The site on this CopG family transcriptional regulator asks a binder to cope with several kinds of chemistry at once. A largely polar helix lies beside a strand whose greasy side chains are flanked by arginine and lysine. A nanobody must cover the nonpolar patches without burying charged or hydrogen-bonding groups that lack partners. All structures and outcomes below come from a structural model, so they are plausible predictions that no experiment has checked.

The target sequence is: MNRKIGIVGIIVAERNKNAPLVNQILSEHAEIILARMGIPQKETDTGFISLFVEGNTDRIGSLTGKLGMIKGVTVKSLLISEKEKK

The starting nanobody is: QVQLQESGGGLVQAGGSLRLSCAASGSTGSIYQDDWDRQAPGKQRELVATIYDDGSTFYADSVKGRFTISRDNAKNTVYLQMNSLKPEDTAVYYCNAWMEVSGGMYFQYWGQGTQVTVSS

Predicted starting complex, target first:
């Protein structure tokens, strides 16, 4: 019932190794992802992904939790409750 | 601006084959990554296959050895060749593309989906 809207920032180290796992998790949570932007950094084997998300707290928490369990993946979010929206 | 158009879905008997196509039109940005996802009735959407601009690929375990993703850069089209189809492959298949919008920054675009139905 608690709906949130915001952004999720993802840093993917060892991108060649970790990108398939990250991609799988993003697909599984497609219903809460409004937009996705990415910057691959081939020189450092790193990827930067920014997501705009809207969904209930449980689904956003599942997304960030699963991503955060991958060694080499850092996830941070900035979320606002929709009932606080003007 | 950017549009992705899937085609090639339909009804097929178990053991059969289909080839899905996803054509990109509109923006002329380069494509870094193409994905095929699927969503079966009552199931969570899942990644099926990925192809990168260097030609490397990824496949979900459930389709490995049966499905092949490929890309024709001249046509801005990605394909999913699906062989040895099973009833469990029944789903709406969606293509996605990560397309460059500004120097090294990519935005992900989606197609509308195409239905694949595999009968026993």
């Amino acid at each position: 019932m608690n709906r949130k809207i915001g952004i999720v920032g993802i840093i993917v180290a060892e991108r060649n190794k970790n990108a398939p796992l990250v991609n799988q998790i993003l697909s599984e949570h497609a219903e809460i992802i409004l937009a996705r932007m990415g910057i691959p950094q081939k020189e450092t084997d790193t990827g930067f992904i920014s997501l705009f998300v809207e969904g209930n707290t449980d689904r956003i928490g599942s997304l960030t939790g699963k991503l955060g369990m991958i060694k080499g993946v850092t996830v941070k979010s900035l979320l606002i409750s929709e009932k606080e929206k003007k | 601006q950017v549009q992705l158009q899937e085609s090639g879905g339909g009804l097929v008997q178990a053991g059969g084959s289909l080839r899905l196509s996803c054509a990109a039109s509109g923006s002329t940005g380069s494509i870094y990554q193409d994905d095929w996802d699927r969503q079966a009735p009552g199931k969570q959407r899942e990644l099926v296959a990925t192809i990168y601009d260097d030609g490397s690929t990824f496949y979900a375990d459930s389709v490995k050895g049966r499905f092949t993703i490929s890309r024709d850069n001249a046509k801005n089209t990605v394909y999913l060749q699906m062989n040895s189809l099973k009833p469990e492959d029944t789903a709406v298949y969606y293509c996605n593309a990560w397309m460059e919008v500004s120097g090294g920054m990519y935005f992900q675009y989606w197609g509308q989906g195409t239905q694949v139905t595999v009968s026993s």

Residues are numbered sequentially along each chain, without an antibody numbering scheme. At the start, the binder's CDR3 runs along the target strand from Arg36 to Pro40, pairing backbone to backbone with Arg36 and Gly38. Binder Tyr32 and Asp53 meet target Lys42, while other CDR2 and framework residues lie against the helix from Pro20 to Ala30. Each mutant is compared with the reference, the best design up to that point. All changes are in the binder.

The first mutant, F58Y with Y106R, is predicted to diminish binding greatly. In the reference, Phe58 in CDR2 rests on target Pro20 and Gln24, while Tyr106 in CDR3 covers target Pro40 and bonds to the Gly38 backbone. The mutant has no reliable bound arrangement. Arginine may be a poor cover for proline near the target's positive Lys42, but the two changes are not separated here.

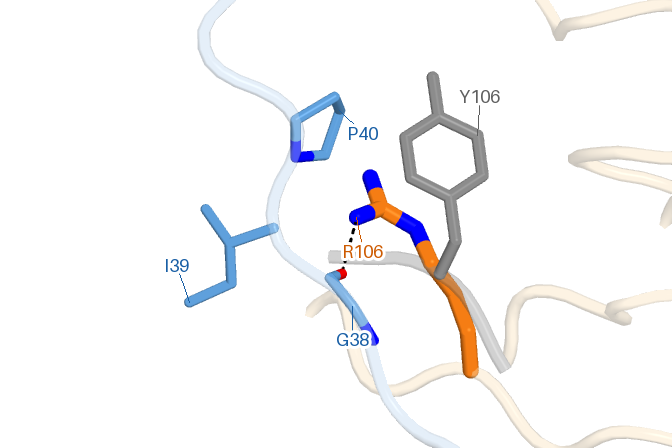
Y106R is shown beside target Gly38, Ile39 and Pro40, with the old side chain gray, the new one orange and the target's residues blue. The close-ups each come from a single predicted structure, whose polar contacts are dashed; the text goes by what most predictions agree on, which may be fewer bonds.

Q108Y, in CDR3, is predicted to boost binding greatly. Gln108 pairs with the backbone of target Arg36, lies against that residue and makes a further hydrogen bond to it. Tyr108 gives up the extra bond but keeps the pairing and packing. An aromatic face can lie along an arginine and attract its positive charge, which probably outweighs the lost bond. This mutant becomes the reference.

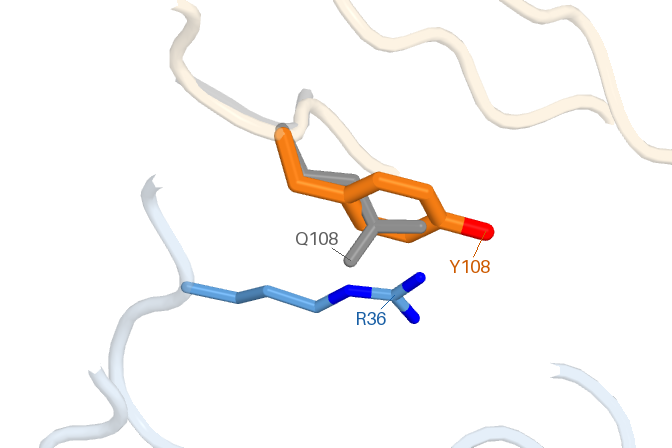
Q108Y is shown with target Arg36.

With M105L and Y106G, predicted binding is improved. Leu105 keeps the methionine's contacts with target Met37 and Ile39 and adds Gly38. Gly106 no longer covers Pro40, but its backbone bond to Gly38 survives, since that needs no side chain. Elsewhere, binder Gln33 gains a hydrogen bond to target Asn23, binder Arg45 meets Ala30, and binder Trp98 trades Arg36 and Met37 for Ile39. The loop may simply settle better, though neither change can be credited alone. Both are carried forward.

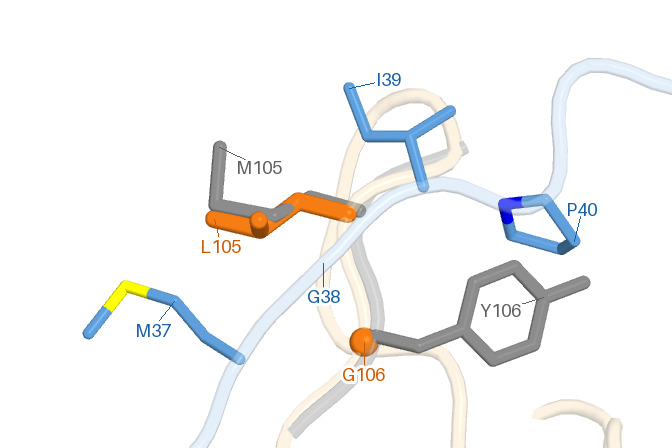
M105L and Y106G are shown along target Met37 to Pro40.

Combining L105Y and Y108L sharply reduces predicted binding. The model cannot place this mutant with confidence. Tyrosine may be too bulky where Leu105 lies on target Met37 to Ile39, and leucine at 108 offers Arg36 no aromatic face. Either could be responsible.

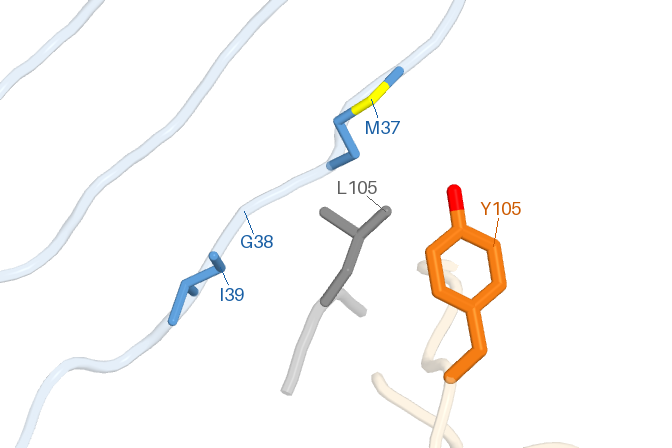
L105Y is shown near target Met37, Gly38 and Ile39, with the mutant laid onto the reference's pose.

Y32F, W98M, G106Y and F107L together are predicted to boost binding. In CDR1, Tyr32 had been touching only target Pro40, whereas Phe32 also reaches Arg15 and Lys42. The restored Tyr106 covers Pro40 again. Other contacts shrink: Met98 keeps Gly38 but loses the tryptophan's hold on Ile39 and Pro40, and Leu107 only grazes Met37, where phenylalanine had packed. Binder Leu105 also leaves Met37 and Gly38, and binder Trp110 leaves Arg36. Rings around Pro40 may make up for these losses, but the gain belongs to the set, which becomes the reference.

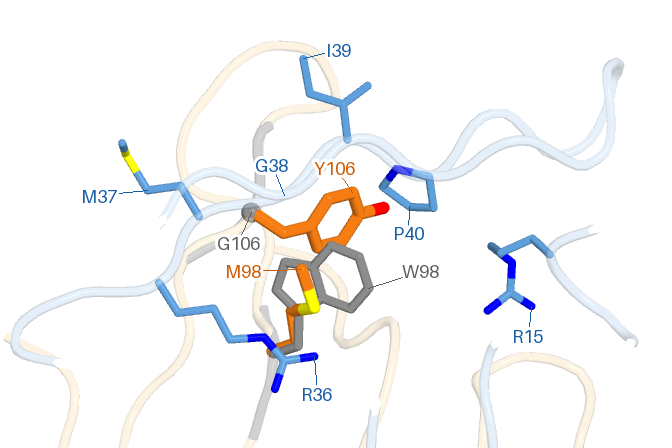
W98M and G106Y are shown with target Arg15 and the strand from Arg36 to Pro40.

For G104P, L105P, Y106F and Y108R, predicted binding is greatly reduced. No dependable complex emerges. Gly104 had only brushed the target strand, but consecutive prolines could distort the neighboring backbone that pairs with it. Arg108 would also face a like charge in target Arg36. The lost hydroxyl at 106 cannot be judged in this company.

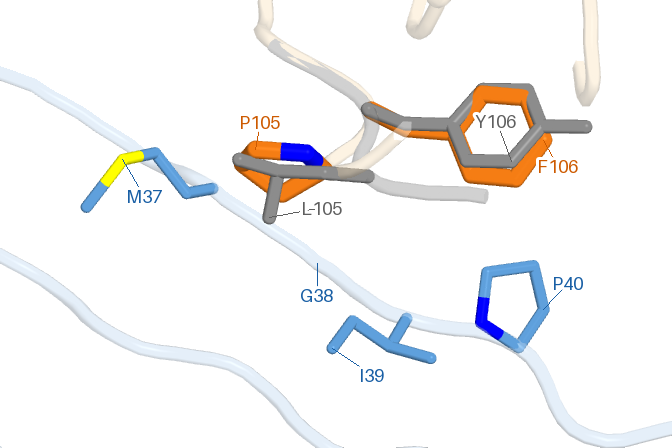
Y106F and L105P are shown near target Met37 to Pro40, with the mutant laid onto the reference's pose.

M98L leaves predicted binding essentially unchanged. Met98 in CDR3 touches target Gly38, whereas Leu98 makes no lasting contact, which suggests that this contact contributes little. The reference keeps methionine.

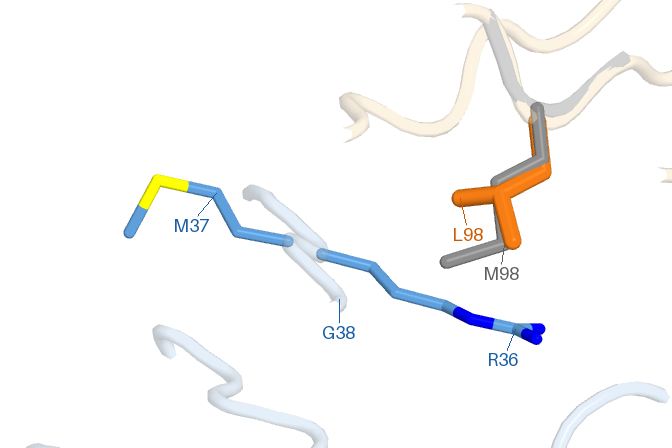
M98L is shown with target Arg36, Met37 and Gly38.

The pair F32L and D53N is predicted to diminish binding. Leu32 holds target Pro40 but loses Arg15 and Lys42. In CDR2, neutral Asn53 cannot maintain the aspartate's salt bridge to Lys42. Binder Gln33 also loses its bond to Asn23, while binder Met98 picks up Arg36 and Met37. Both changes loosen the grip on Lys42, a likely reason for the decline, although their shares are unknown.

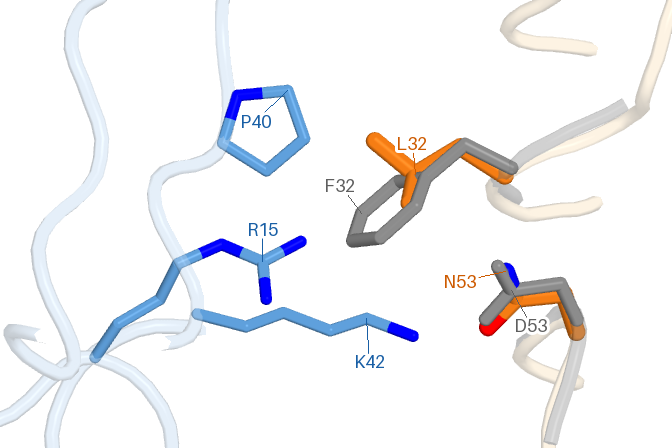
F32L and D53N are shown with target Arg15, Pro40 and Lys42.

After F58W, predicted binding is about the same. Trp58 rests on target Pro20 and Gln24 just as phenylalanine does. The helix apparently has room for a larger ring but offers it nothing more, and Phe58 stays.

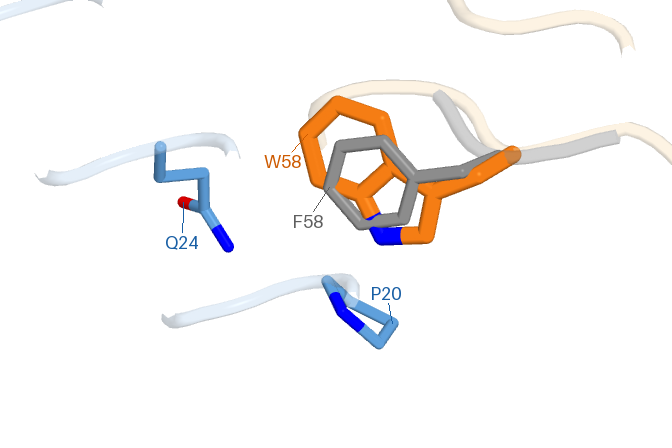
F58W is shown against target Pro20 and Gln24.

Y108H reduces predicted binding. His108 retains both backbone pairing and packing with target Arg36. Elsewhere, binder Gln44 bonds to the Glu28 backbone, Leu105 regains Met37, and Met98 loses Gly38. These contacts do not readily explain the decline. The smaller, more polar histidine ring is probably a weaker partner for arginine than tyrosine is.

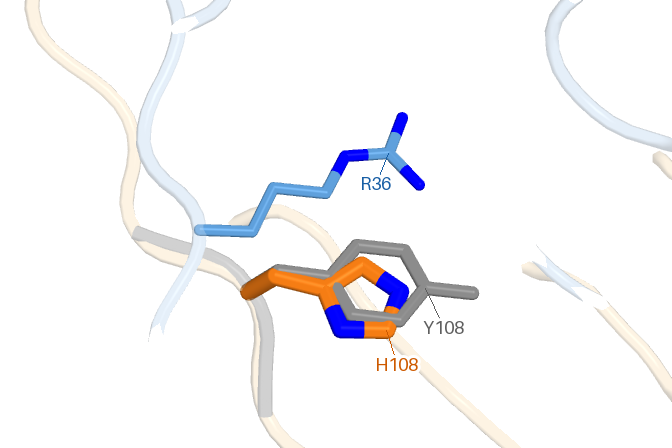
Y108H is shown with target Arg36.

The mutant carrying G104I and Y108D is predicted to diminish binding greatly. Yet Ile104 gains packing on target Ile39, and Asp108 keeps the Arg36 contacts while adding a salt bridge. Binder Asp35 also bridges to Arg36, and Gln44 bonds to the Glu28 backbone. Against this, binder Gln33, Met98 and Trp110 lose target Asn23, Gly38 and Ile33, respectively. Exposed salt bridges often yield little because their charges must shed water, so these may not repay the lost ring. Isoleucine might also strain a turn suited to glycine.

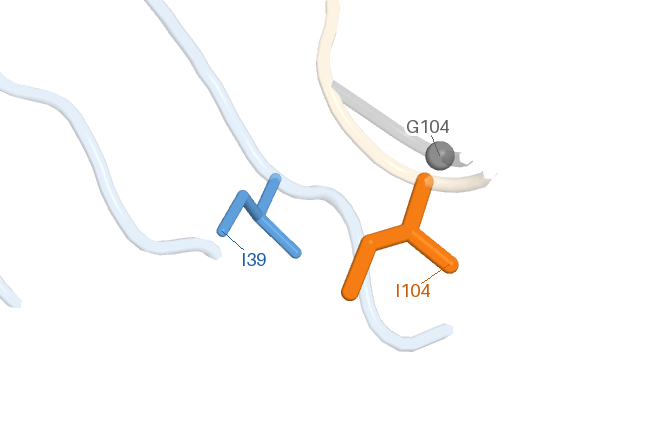
G104I is shown beside target Ile39.

With F58L, M98L, L105Y and Y108D, predicted binding falls steeply. The model finds no convincing placement. M98L was neutral alone, so suspicion falls on the rings removed from target Pro20 and Arg36, or on the ring added beside Ile39.

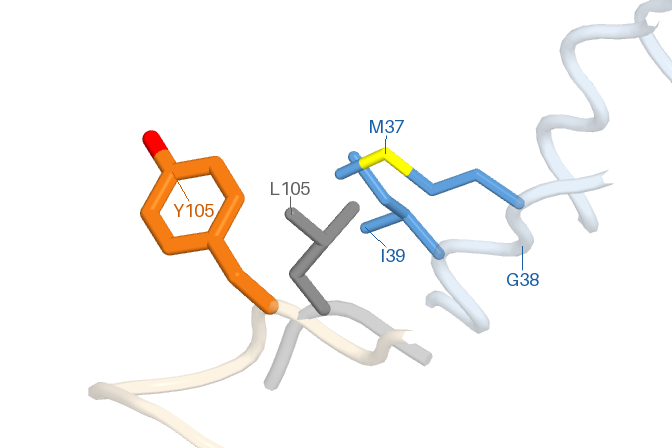
L105Y is shown near target Met37, Gly38 and Ile39.

F58L, L105V, Y106F and L107R greatly reduce predicted binding. The nanobody shifts position, none of the changed residues holds a steady contact, and binder Gln33 loses target Asn23. Smaller side chains at 58 and 105 could weaken packing, and Arg107 would bring positive charge near target Arg36, but no single cause is isolated.

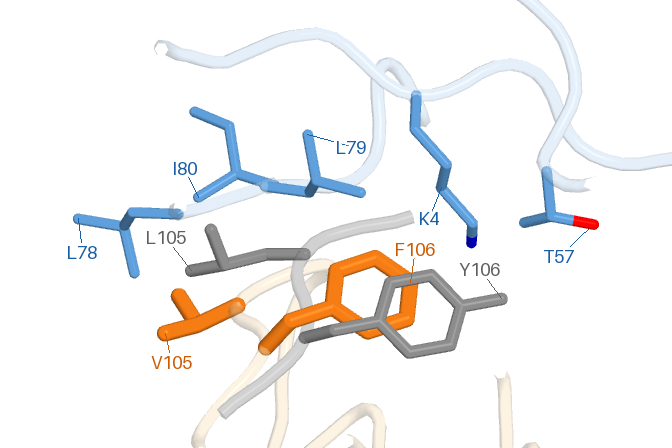
Y106F and L105V are shown with target Lys4, Thr57, Leu78, Leu79 and Ile80, with the old binder laid onto the new pose.

Q33P with L107A is predicted to diminish binding severely. The bound arrangement becomes uncertain. Proline cannot supply Gln33's hydrogen bond to target Asn23 and may reshape CDR1 next to Phe32. Leu107 scarcely reaches the target, although shortening it could remove support within CDR3.

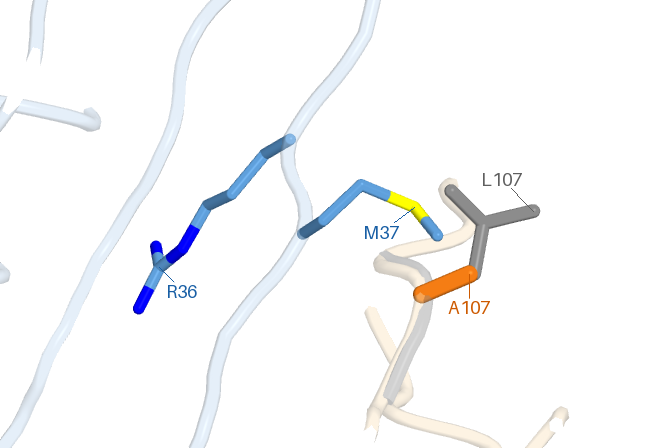
L107A is shown near target Arg36 and Met37.

Predicted binding is also far lower with F32I, Q33H, F58H and Y108D. Ile32 loses target Arg15 and Lys42, His33 fails to bond to Asn23, and His58 keeps Pro20 but loses Gln24. Binder Trp110 leaves Ile33 and Ala35, and Met98 moves from Gly38 to Arg36. Asp108 again bridges to Arg36, Gln44 bonds to Glu28 and Leu105 reaches Met37, but these gains apparently cannot offset such widespread losses.

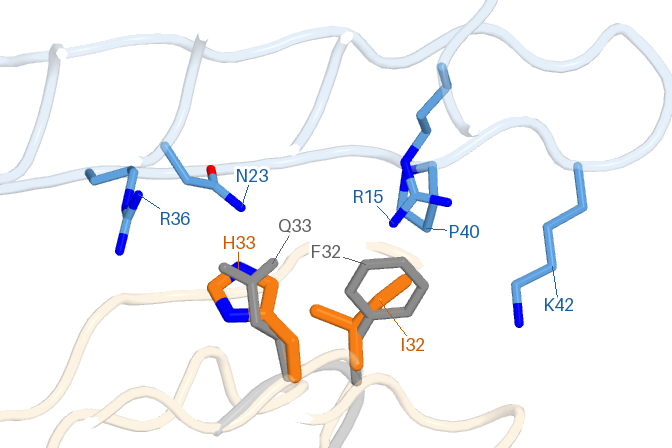
F32I and Q33H are shown with target Arg15, Asn23, Arg36, Pro40 and Lys42.

F58Y alone makes no appreciable difference to predicted binding. Tyr58 stays on target Pro20 while losing Gln24, and the reference stands. This tolerance points toward Y106R as the problem in the first mutant, though the background has since changed.

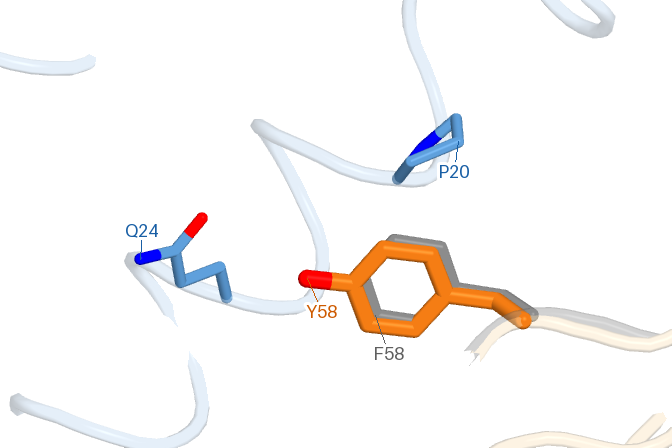
F58Y is shown with target Pro20 and Gln24.

With F32Y and L107Q, predicted binding is effectively unchanged. Tyr32 exchanges packing on target Arg15 for a hydrogen bond and keeps Pro40 and Lys42. Gln107 and Leu105 both contact Met37. Either ring seems acceptable at 32, and 107 seems to tolerate a neutral polar group. Neither change is kept.

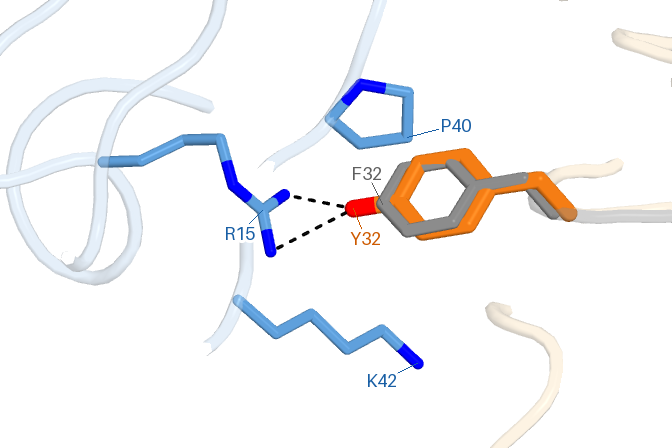
F32Y is shown with target Arg15, Pro40 and Lys42.

The best design overall is therefore the standing reference, which differs from the start by Y32F, W98M, M105L, F107L and Q108Y. Its interface is modelled with confidence, and its predicted binding is greatly improved.

Its sequence is: QVQLQESGGGLVQAGGSLRLSCAASGSTGSIFQDDWDRQAPGKQRELVATIYDDGSTFYADSVKGRFTISRDNAKNTVYLQMNSLKPEDTAVYYCNAMMEVSGGLYLYYWGQGTQVTVSS

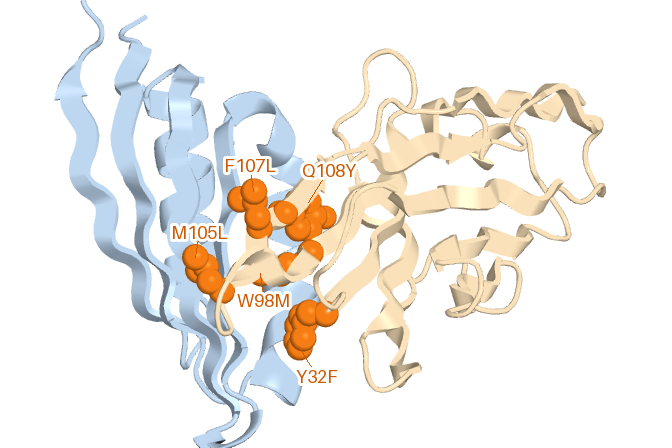
The final complex is shown with the target pale blue, the binder pale orange and the side chains that differ from the start as orange spheres.

The predictions favor a binder whose CDR3 pairs with the backbone of target Arg36 and Gly38 through positions 108 and 106. The clearest preference is for tyrosine at 108, which outperforms glutamine and histidine. Evidence from combined changes also favors phenylalanine or tyrosine at 32 and aspartate at 53 around target Lys42, and leucine at 105 against Ile39. Tyr106 covers Pro40, though glycine is tolerated there. Along the target helix, the favored design bonds Gln33 to Asn23 and places a ring at 58 on Pro20, where phenylalanine, tyrosine and tryptophan serve equally. The untested Tyr52, Asp37 and other framework contacts complete the interface, while 98 and 107 allow some variety.

Prolines in the contacting loops, arginine at 106 to 108, tyrosine at 105 and aspartate at 108 are best avoided, with the caveat that each was tried only alongside other changes. Across these mutants, the model favors intact backbone pairing and well-placed aromatic rings over added charge.